# Designing a nanobody against magnesium-dependent phosphatase-1

The target was magnesium-dependent phosphatase-1 from Chitinophaga.

Target sequence: MEQVILLDIDGVMITAVSWRPVSLQGDEFYAFSPVAQQWLDWLMTQCNAHIILTSNHRSRYSNEAWLQLFRGRCPHVKSVQVMDDYLPPKKGMTRLQELNEWVRLHGDRHRYVIIDDDSSLLSLTEKARPRWVRTMPIMGLDQVAAEKALAVLQAH

Starting nanobody, numbered sequentially rather than by an antibody scheme: QVQLQESGGGLVQPGGSLRLSCAASGLIFSVAPASWYRQAPGKERELVATTGAITGATQYADSVKGRFTISRDNAKNTVSLQMNSLKPEDTAVYYCNLPSQEGGVLNNYWGQGTQVTVSS

Folding the sequences together gives this model.
């Protein structure tokens, strides 16, 4: 069964309270938090998970450009696709609605984890809620979140 | 100064067992996840097993699942790999790895490696 990380950026890879310097990688996107960058890369050394971007930034680049952006920061990232590839075209969906729909359509075919700081995810379905690793937006993806994500990916 | 020292490698017949140990010093062992990697001649280093510091979760490569067991002893600052039902394909140098976050930087620490040879 394919492993999937449903990954947000704001409050996960980028902290909510700090400046957002542009990365020196030449893609003109924000630098990731050094902590989040390093722990995502560690997580990628521990699993073969495919990244699905849930971020509000996801329309900014193609899947190929996102992959190069991620690999420049986290060399062990293997694949990245945007959430839109997995959902019917529909405007106005909240993060919660998008995640519940993805789980409904695809969740049974994947071992997955949701890494996201959005408090509305407290209302995820009973099936999906144990798969959520909530980040604190001031901290982002840290060791605690990365270890929890790995444990979720190893569970059924 | 961080130091990782592997021990317990050697020559063993197929079907035999070995227990590898990695002693850590100079770091906060109890908060670092620990992994064993291996590298066979002419191959890239591959993950064998990981044990989380916080969750206690374990992960194994498919090729060793059910035969190898990773464990940690935070009181002794050691991580161990019990290897049972050894096969010639398990022949490799085995490395202990701990990432540790110090001053906002995640450092990867590696031991020198210990040779495991499974030969008929």
């Amino acid at each position: 069964m394919e492993q999937v990380i449903l990954l947000d950026i704001d409050g996960v890879m980028i902290t909510a309270v700090s400046w957002r310097p542009v990365s020196l990688q030449g893609d003109e996107f924000y630098a990731f938090s050094p902590v989040a960058q390093q722990w995502l890369d560690w997580l990628m050394t521990q699993c073969n998970a495919h990244i699905i971007l849930t971020s509000n930034h996801r329309s900014r680049y193609s899947n190929e450009a996102w992959l190069q952006l991620f690999r420049g920061r986290c060399p062990h990232v293997k694949s990245v696709q945007v959430m839109d590839d997995y959902l019917p075209p529909k405007k106005g969906m909240t993060r919660l609605q998008e995640l519940n729909e993805w789980v409904r359509l695809h969740g049974d075919r994947h071992r997955y984890v949701i890494i996201d700081d959005d408090s509305s995810l407290l209302s995820l379905t009973e099936k999906a809620r144990p798969r959520w690793v909530r980040t604190m937006p001031i901290m982002g993806l840290d060791q605690v979140a990365a270890e929890k994500a790995l444990a979720v990916l190893q569970a059924h | 100064q961080v130091q990782l020292q592997e021990s317990g490698g050697g020559l063993v017949q197929p079907g035999g067992s070995l227990r590898l140990s990695c002693a850590a010093s100079g770091l906060i062992f109890s908060v670092a996840p620990a992994s064993w990697y291996r590298q066979a001649p002419g191959k890239e280093r591959e993950l064998v097993a990981t044990t989380g510091a916080i969750t206690g979760a374990t992960q194994y490569a498919d090729s060793v699942k059910g035969r190898f067991t990773i464990s940690r002893d935070n009181a002794k600052n050691t991580v161990s790999l019990q290897m049972n039902s050894l096969k010639p394909e398990d022949t490799a140098v085995y490395y202990c790895n701990l990432p540790s976050q110090e001053g906002g930087v995640l450092n990867n620490y590696w031991g020198q490696g210990t040779q495991v040879t499974v030969s008929s």

All structures and outcomes described here are computed predictions, and none has been tested in the lab.

1. The first substitution was Thr58Phe, in the binder's CDR2 loop, where the threonine made no consistent contact with the target. The calculation strongly disfavored it, and the starting design remained the current lead. The variant could not be placed reliably on the target. The contacts did not explain why, though a large aromatic ring may have disturbed the loop.

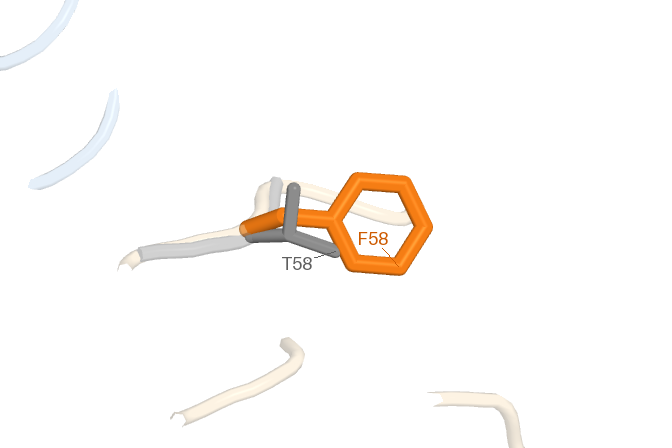
Thr58Phe laid onto the earlier design's pose, with the old side chain gray and the new one orange; target residues, blue in close-ups, are too distant to appear here. Each close-up shows one of several predicted models, with close polar atoms joined by dashes; the discussion ignores those that don't recur across predictions.

2. Gly52Leu added a side chain to a CDR2 position that had only grazed the target's Glu147. This variant was favored and became the current lead. Leu52 packed against Trp42, Glu147 and Leu150 on the target's helices, probably filling a partly hydrophobic space that glycine had left empty.

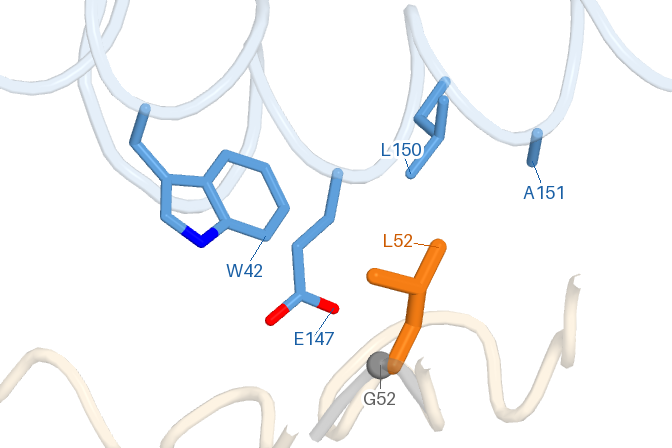
Gly52Leu with target residues Trp42, Glu147, Leu150 and Ala151.

3. Leu52Ala trimmed that leucine, which touched the target's Trp42, Glu147 and Leu150, to a methyl group. It was strongly disfavored. Alanine reached only Glu147, and the binder's Gln59 lost a hydrogen bond to the target's Gln46. Lost hydrophobic packing likely contributed, although it does not explain why alanine seemed to cost more than glycine had.

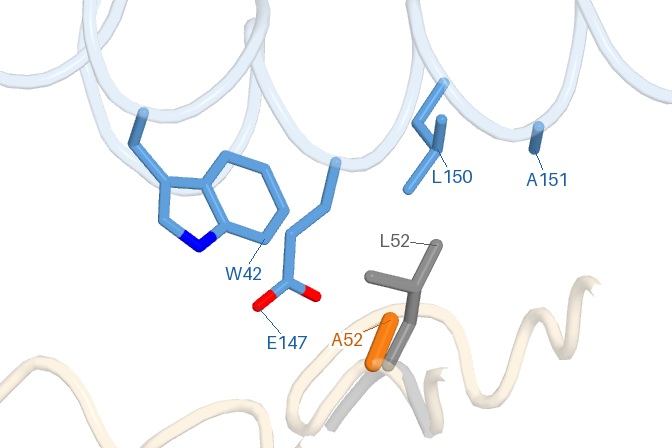
Leu52Ala with target residues Trp42, Glu147, Leu150 and Ala151.

4. Leu52Phe put an aromatic ring in place of the same leucine, beside the same target residues. The calculation disfavored this by a wide margin and found no dependable binding arrangement. Phenylalanine is also hydrophobic, but its broad, rigid ring may not have fitted the space.

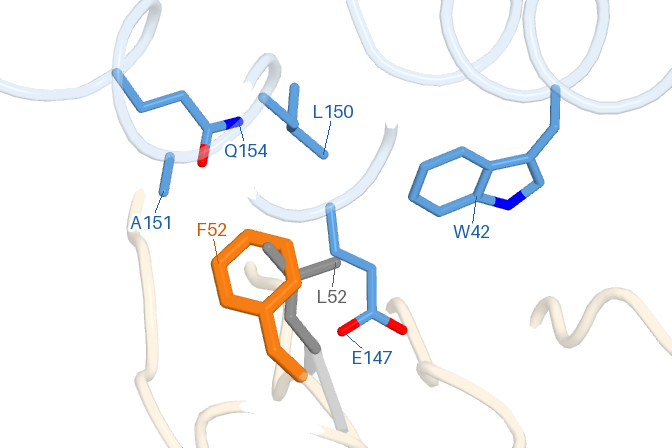
Leu52Phe with target residues Trp42, Glu147, Leu150, Ala151 and Gln154.

5. Thr50Leu replaced a CDR2 threonine that lay against the target's Gln46 and hydrogen-bonded to it. The variant was heavily disfavored, and its position on the target became uncertain. Leucine is bulkier and has no hydroxyl group, so it probably crowded the glutamine while depriving it of a polar partner.

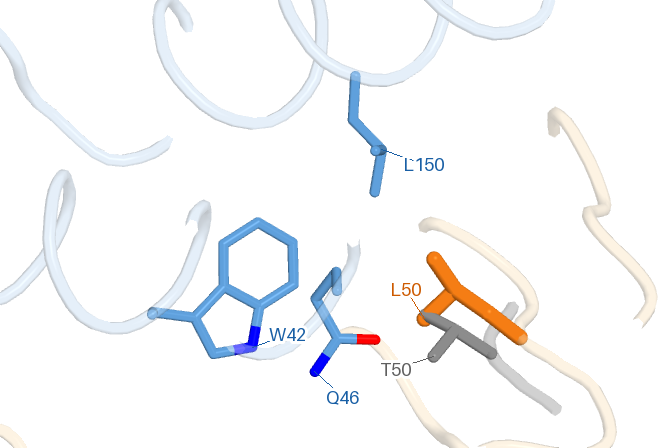
Thr50Leu with target residues Trp42, Gln46 and Leu150.

6. Ile54Asn + Val105Leu changed two loops at once. In CDR2, Ile54 rested on the target's Gln143, Val144 and Glu147 and made a backbone hydrogen bond to Glu147; in CDR3, Val105 just brushed the target's Gln38. The calculation strongly disfavored the pair, and no trustworthy complex emerged. Trading a well-packed isoleucine for a polar amide is a plausible cause, but neither substitution was tried alone.

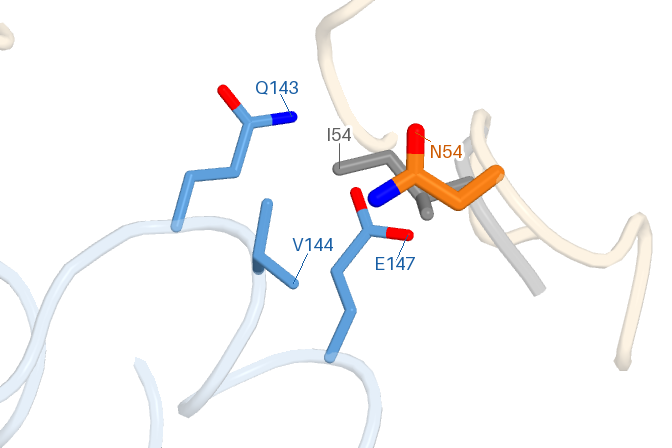
Ile54Asn laid onto the earlier design's pose, with target residues Gln143, Val144 and Glu147.

7. Leu52Met exchanged the branched leucine next to the target's Trp42, Glu147 and Leu150 for an unbranched chain of similar volume. The calculation had no clear preference, so the current lead kept leucine. Met52 contacted Glu147 and Leu150 but not Trp42, suggesting that a medium-sized nonpolar side chain mattered more than the exact set of neighbors it touched.

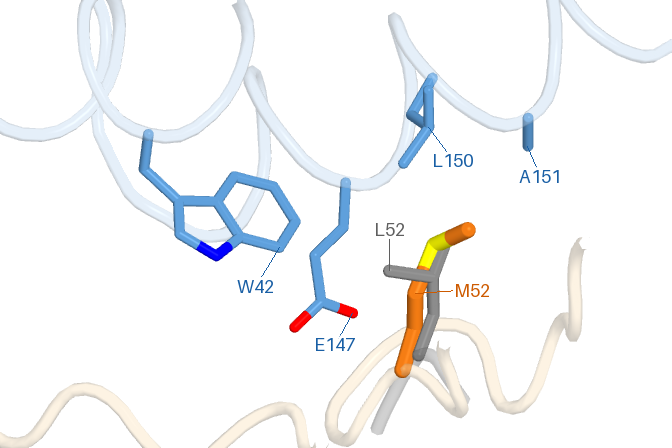
Leu52Met with target residues Trp42, Glu147, Leu150 and Ala151.

8. Pro33Thr altered CDR1, where the proline sat against the target's Trp39 and Trp42. This was strongly disfavored, leaving no reliable picture of the complex. Proline packs well on aromatic faces and restrains the backbone, and threonine may have given up both advantages.

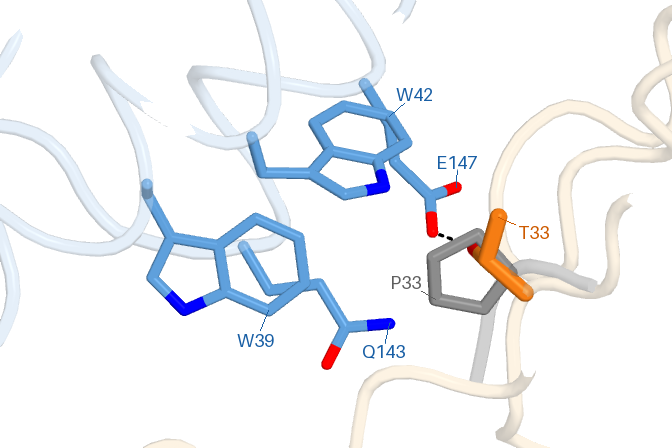
Pro33Thr with target residues Trp39, Trp42, Gln143 and Glu147.

9. Thr55Val + Leu106Met combined substitutions in CDR2 and CDR3. Thr55 touched the target's Glu147 and Lys148, with a backbone hydrogen bond to Glu147, while Leu106 touched the target's Gln38 and Trp39, with a backbone hydrogen bond to Gln38. The calculation strongly favored the variant, and both substitutions joined Leu52 in the current lead. Val55 kept the threonine's contacts. Met106 lay against the target's Gln38 and Asp41 without the backbone bond, and Leu52 no longer reached the target's Leu150. These contacts do not readily explain the gain. Valine may have suited the carbon stems of glutamate and lysine, or flexible methionine may have helped CDR3 settle, but the credit cannot be divided.

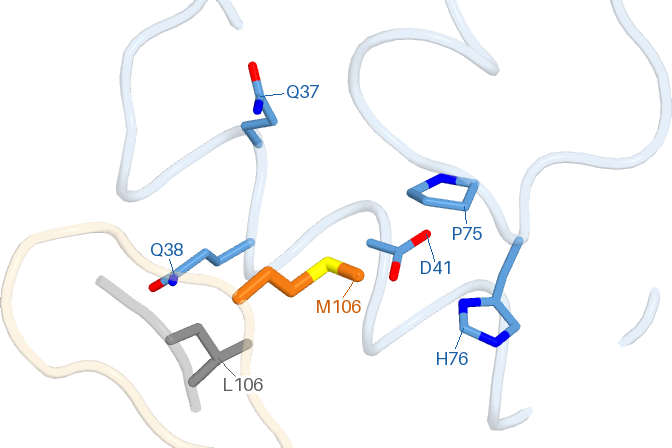
Leu106Met, with the old binder laid onto the new pose, near target residues Gln37, Gln38, Asp41, Pro75 and His76.

10. Val105Thr introduced a hydroxyl group at a CDR3 position that only skimmed the target's Gln38. It was neither favored nor disfavored and was not carried forward. Threonine made similarly faint contact, as might be expected at the interface's edge. The binder's Ser35 lost a hydrogen bond to the target's Gln46 at no evident cost.

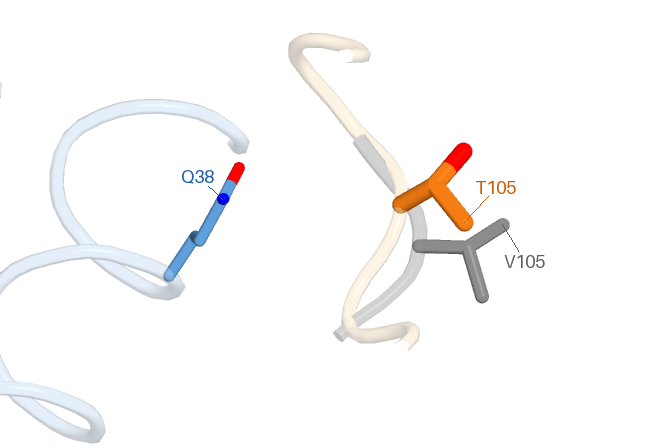
Val105Thr with target residue Gln38.

11. Thr50Gly + Leu52Tyr removed the side chain that hydrogen-bonded to the target's Gln46 and enlarged the one resting on the target's Trp42 and Glu147. The combination was sharply disfavored, and the nanobody had no well-defined placement. Either change could have been responsible, since replacing Thr50 and putting a ring at position 52 had each fared badly before.

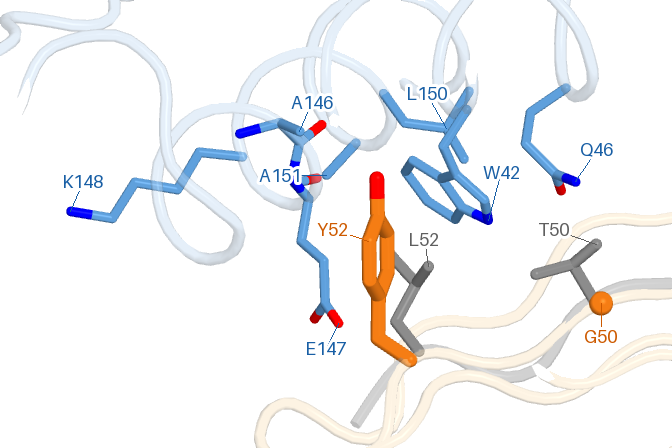
Thr50Gly + Leu52Tyr laid onto the earlier design's pose, with target residues including Trp42, Gln46, Glu147 and Leu150.

12. Gln101Met replaced a CDR3 glutamine that had hydrogen-bonded to the target's Trp39 at the start but, in the current lead, only brushed Gln38 and Trp39. The calculation favored it, making this the current lead. Met101 packed against the target's Val35 and Trp39. Nearby, the binder's Met106 left Asp41, gained a backbone hydrogen bond to Gln38 and settled onto Trp39 and Trp42, while the binder's Ser35 lost its bond to Gln46. A nonpolar chain probably suited this hydrophobic patch better than a loosely engaged amide.

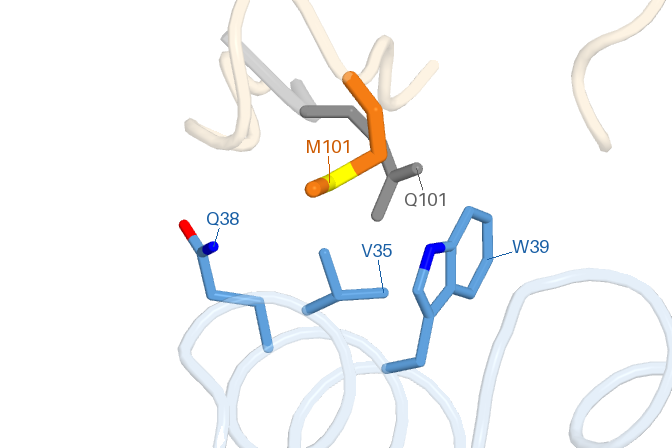
Gln101Met with target residues Val35, Gln38 and Trp39.

13. Leu52Arg placed a positive charge where leucine met the target's Trp42 and Glu147. The calculation strongly disfavored it and could not position the variant with confidence. Although arginine can pair with glutamate, its long, charged side chain was probably a poor match for a confined, partly hydrophobic site.

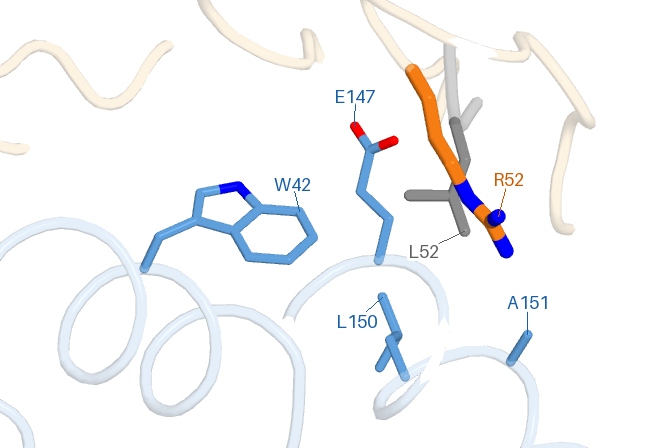
Leu52Arg with target residues Trp42, Glu147, Leu150 and Ala151.

14. Val105Gln put a longer, polar side chain where valine lightly touched the target's Gln38. The calculation was essentially indifferent, and valine stayed. Gln105 did form a hydrogen bond to Gln38, but such a bond at the interface's edge likely competes with water and adds little.

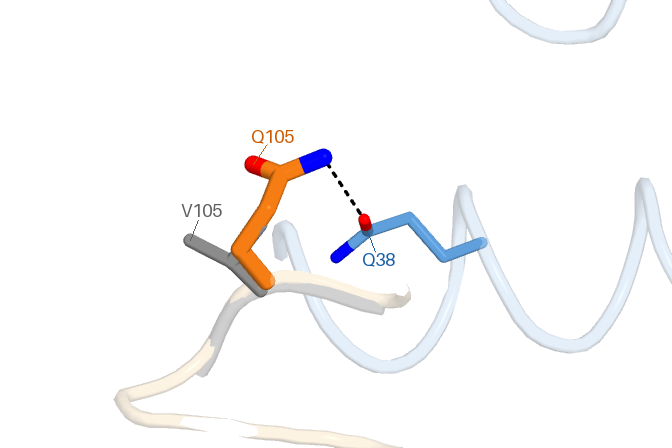
Val105Gln with target residue Gln38.

15. Met106Gln replaced the CDR3 methionine that lay across the target's Gln38, Trp39 and Trp42 and bonded to Gln38 through its backbone. This variant was disfavored, so methionine was retained. Gln106 held no lasting contact with the target. Elsewhere in the binder's loop, Gly104 lost its backbone bond to Gln38, Ser100 gained one, and Pro99 reached Trp39. That rearrangement apparently did not make up for losing methionine's packing on the tryptophans.

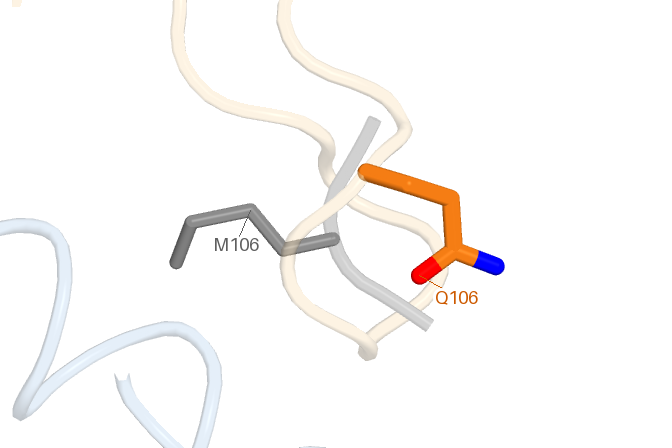
Met106Gln, with the old binder laid onto the new pose and no target residue near enough to be drawn.

The best design overall was variant 12, carrying Gly52Leu + Thr55Val + Gln101Met + Leu106Met. The calculation strongly favored it over the starting nanobody and predicted its interface with confidence.

Final sequence: QVQLQESGGGLVQPGGSLRLSCAASGLIFSVAPASWYRQAPGKERELVATTLAIVGATQYADSVKGRFTISRDNAKNTVSLQMNSLKPEDTAVYYCNLPSMEGGVMNNYWGQGTQVTVSS

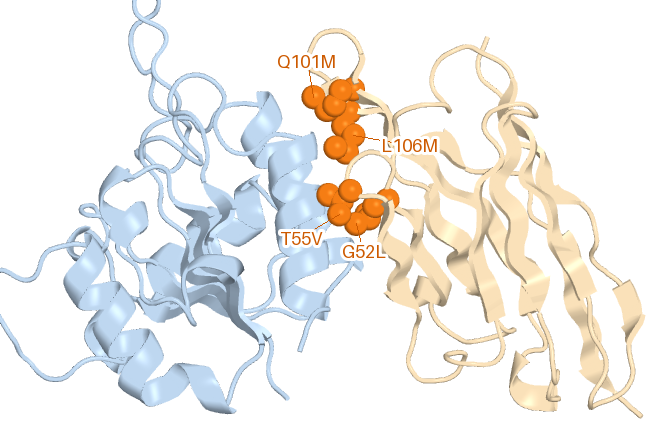
The whole final complex, with the target pale blue, the binder pale orange and the side chains that differ from the start as orange spheres.

For this target, the predictions favor a binder that covers the helical surface around Trp39 and Trp42 with nonpolar side chains of moderate size. On the binder, that means prolines at 33 and 99, methionines rather than glutamines at 101 and 106, and leucine or methionine at 52. The binder's Ile54 and Val55 extend the packing across the target's Gln143, Val144, Glu147 and Lys148, although neither position was varied alone.

Polar contacts surround this core in the model. The binder's Thr50 and Gln59 hydrogen-bond to the target's Gln46, and threonine was much preferred to leucine at 50. The binder's backbone bonds to the target's Gln143 from position 31, to Glu147 from 53 through 55, and to Gln38 from 104 and 106. Binder position 105 was permissive, accepting valine, threonine or glutamine about equally.

The predictions argue against tiny, aromatic or positively charged side chains at binder position 52, and against giving up Pro33 or the hydroxyl of Thr50. They also suggest caution with bulk at position 58, even though that residue made no lasting contact with the target.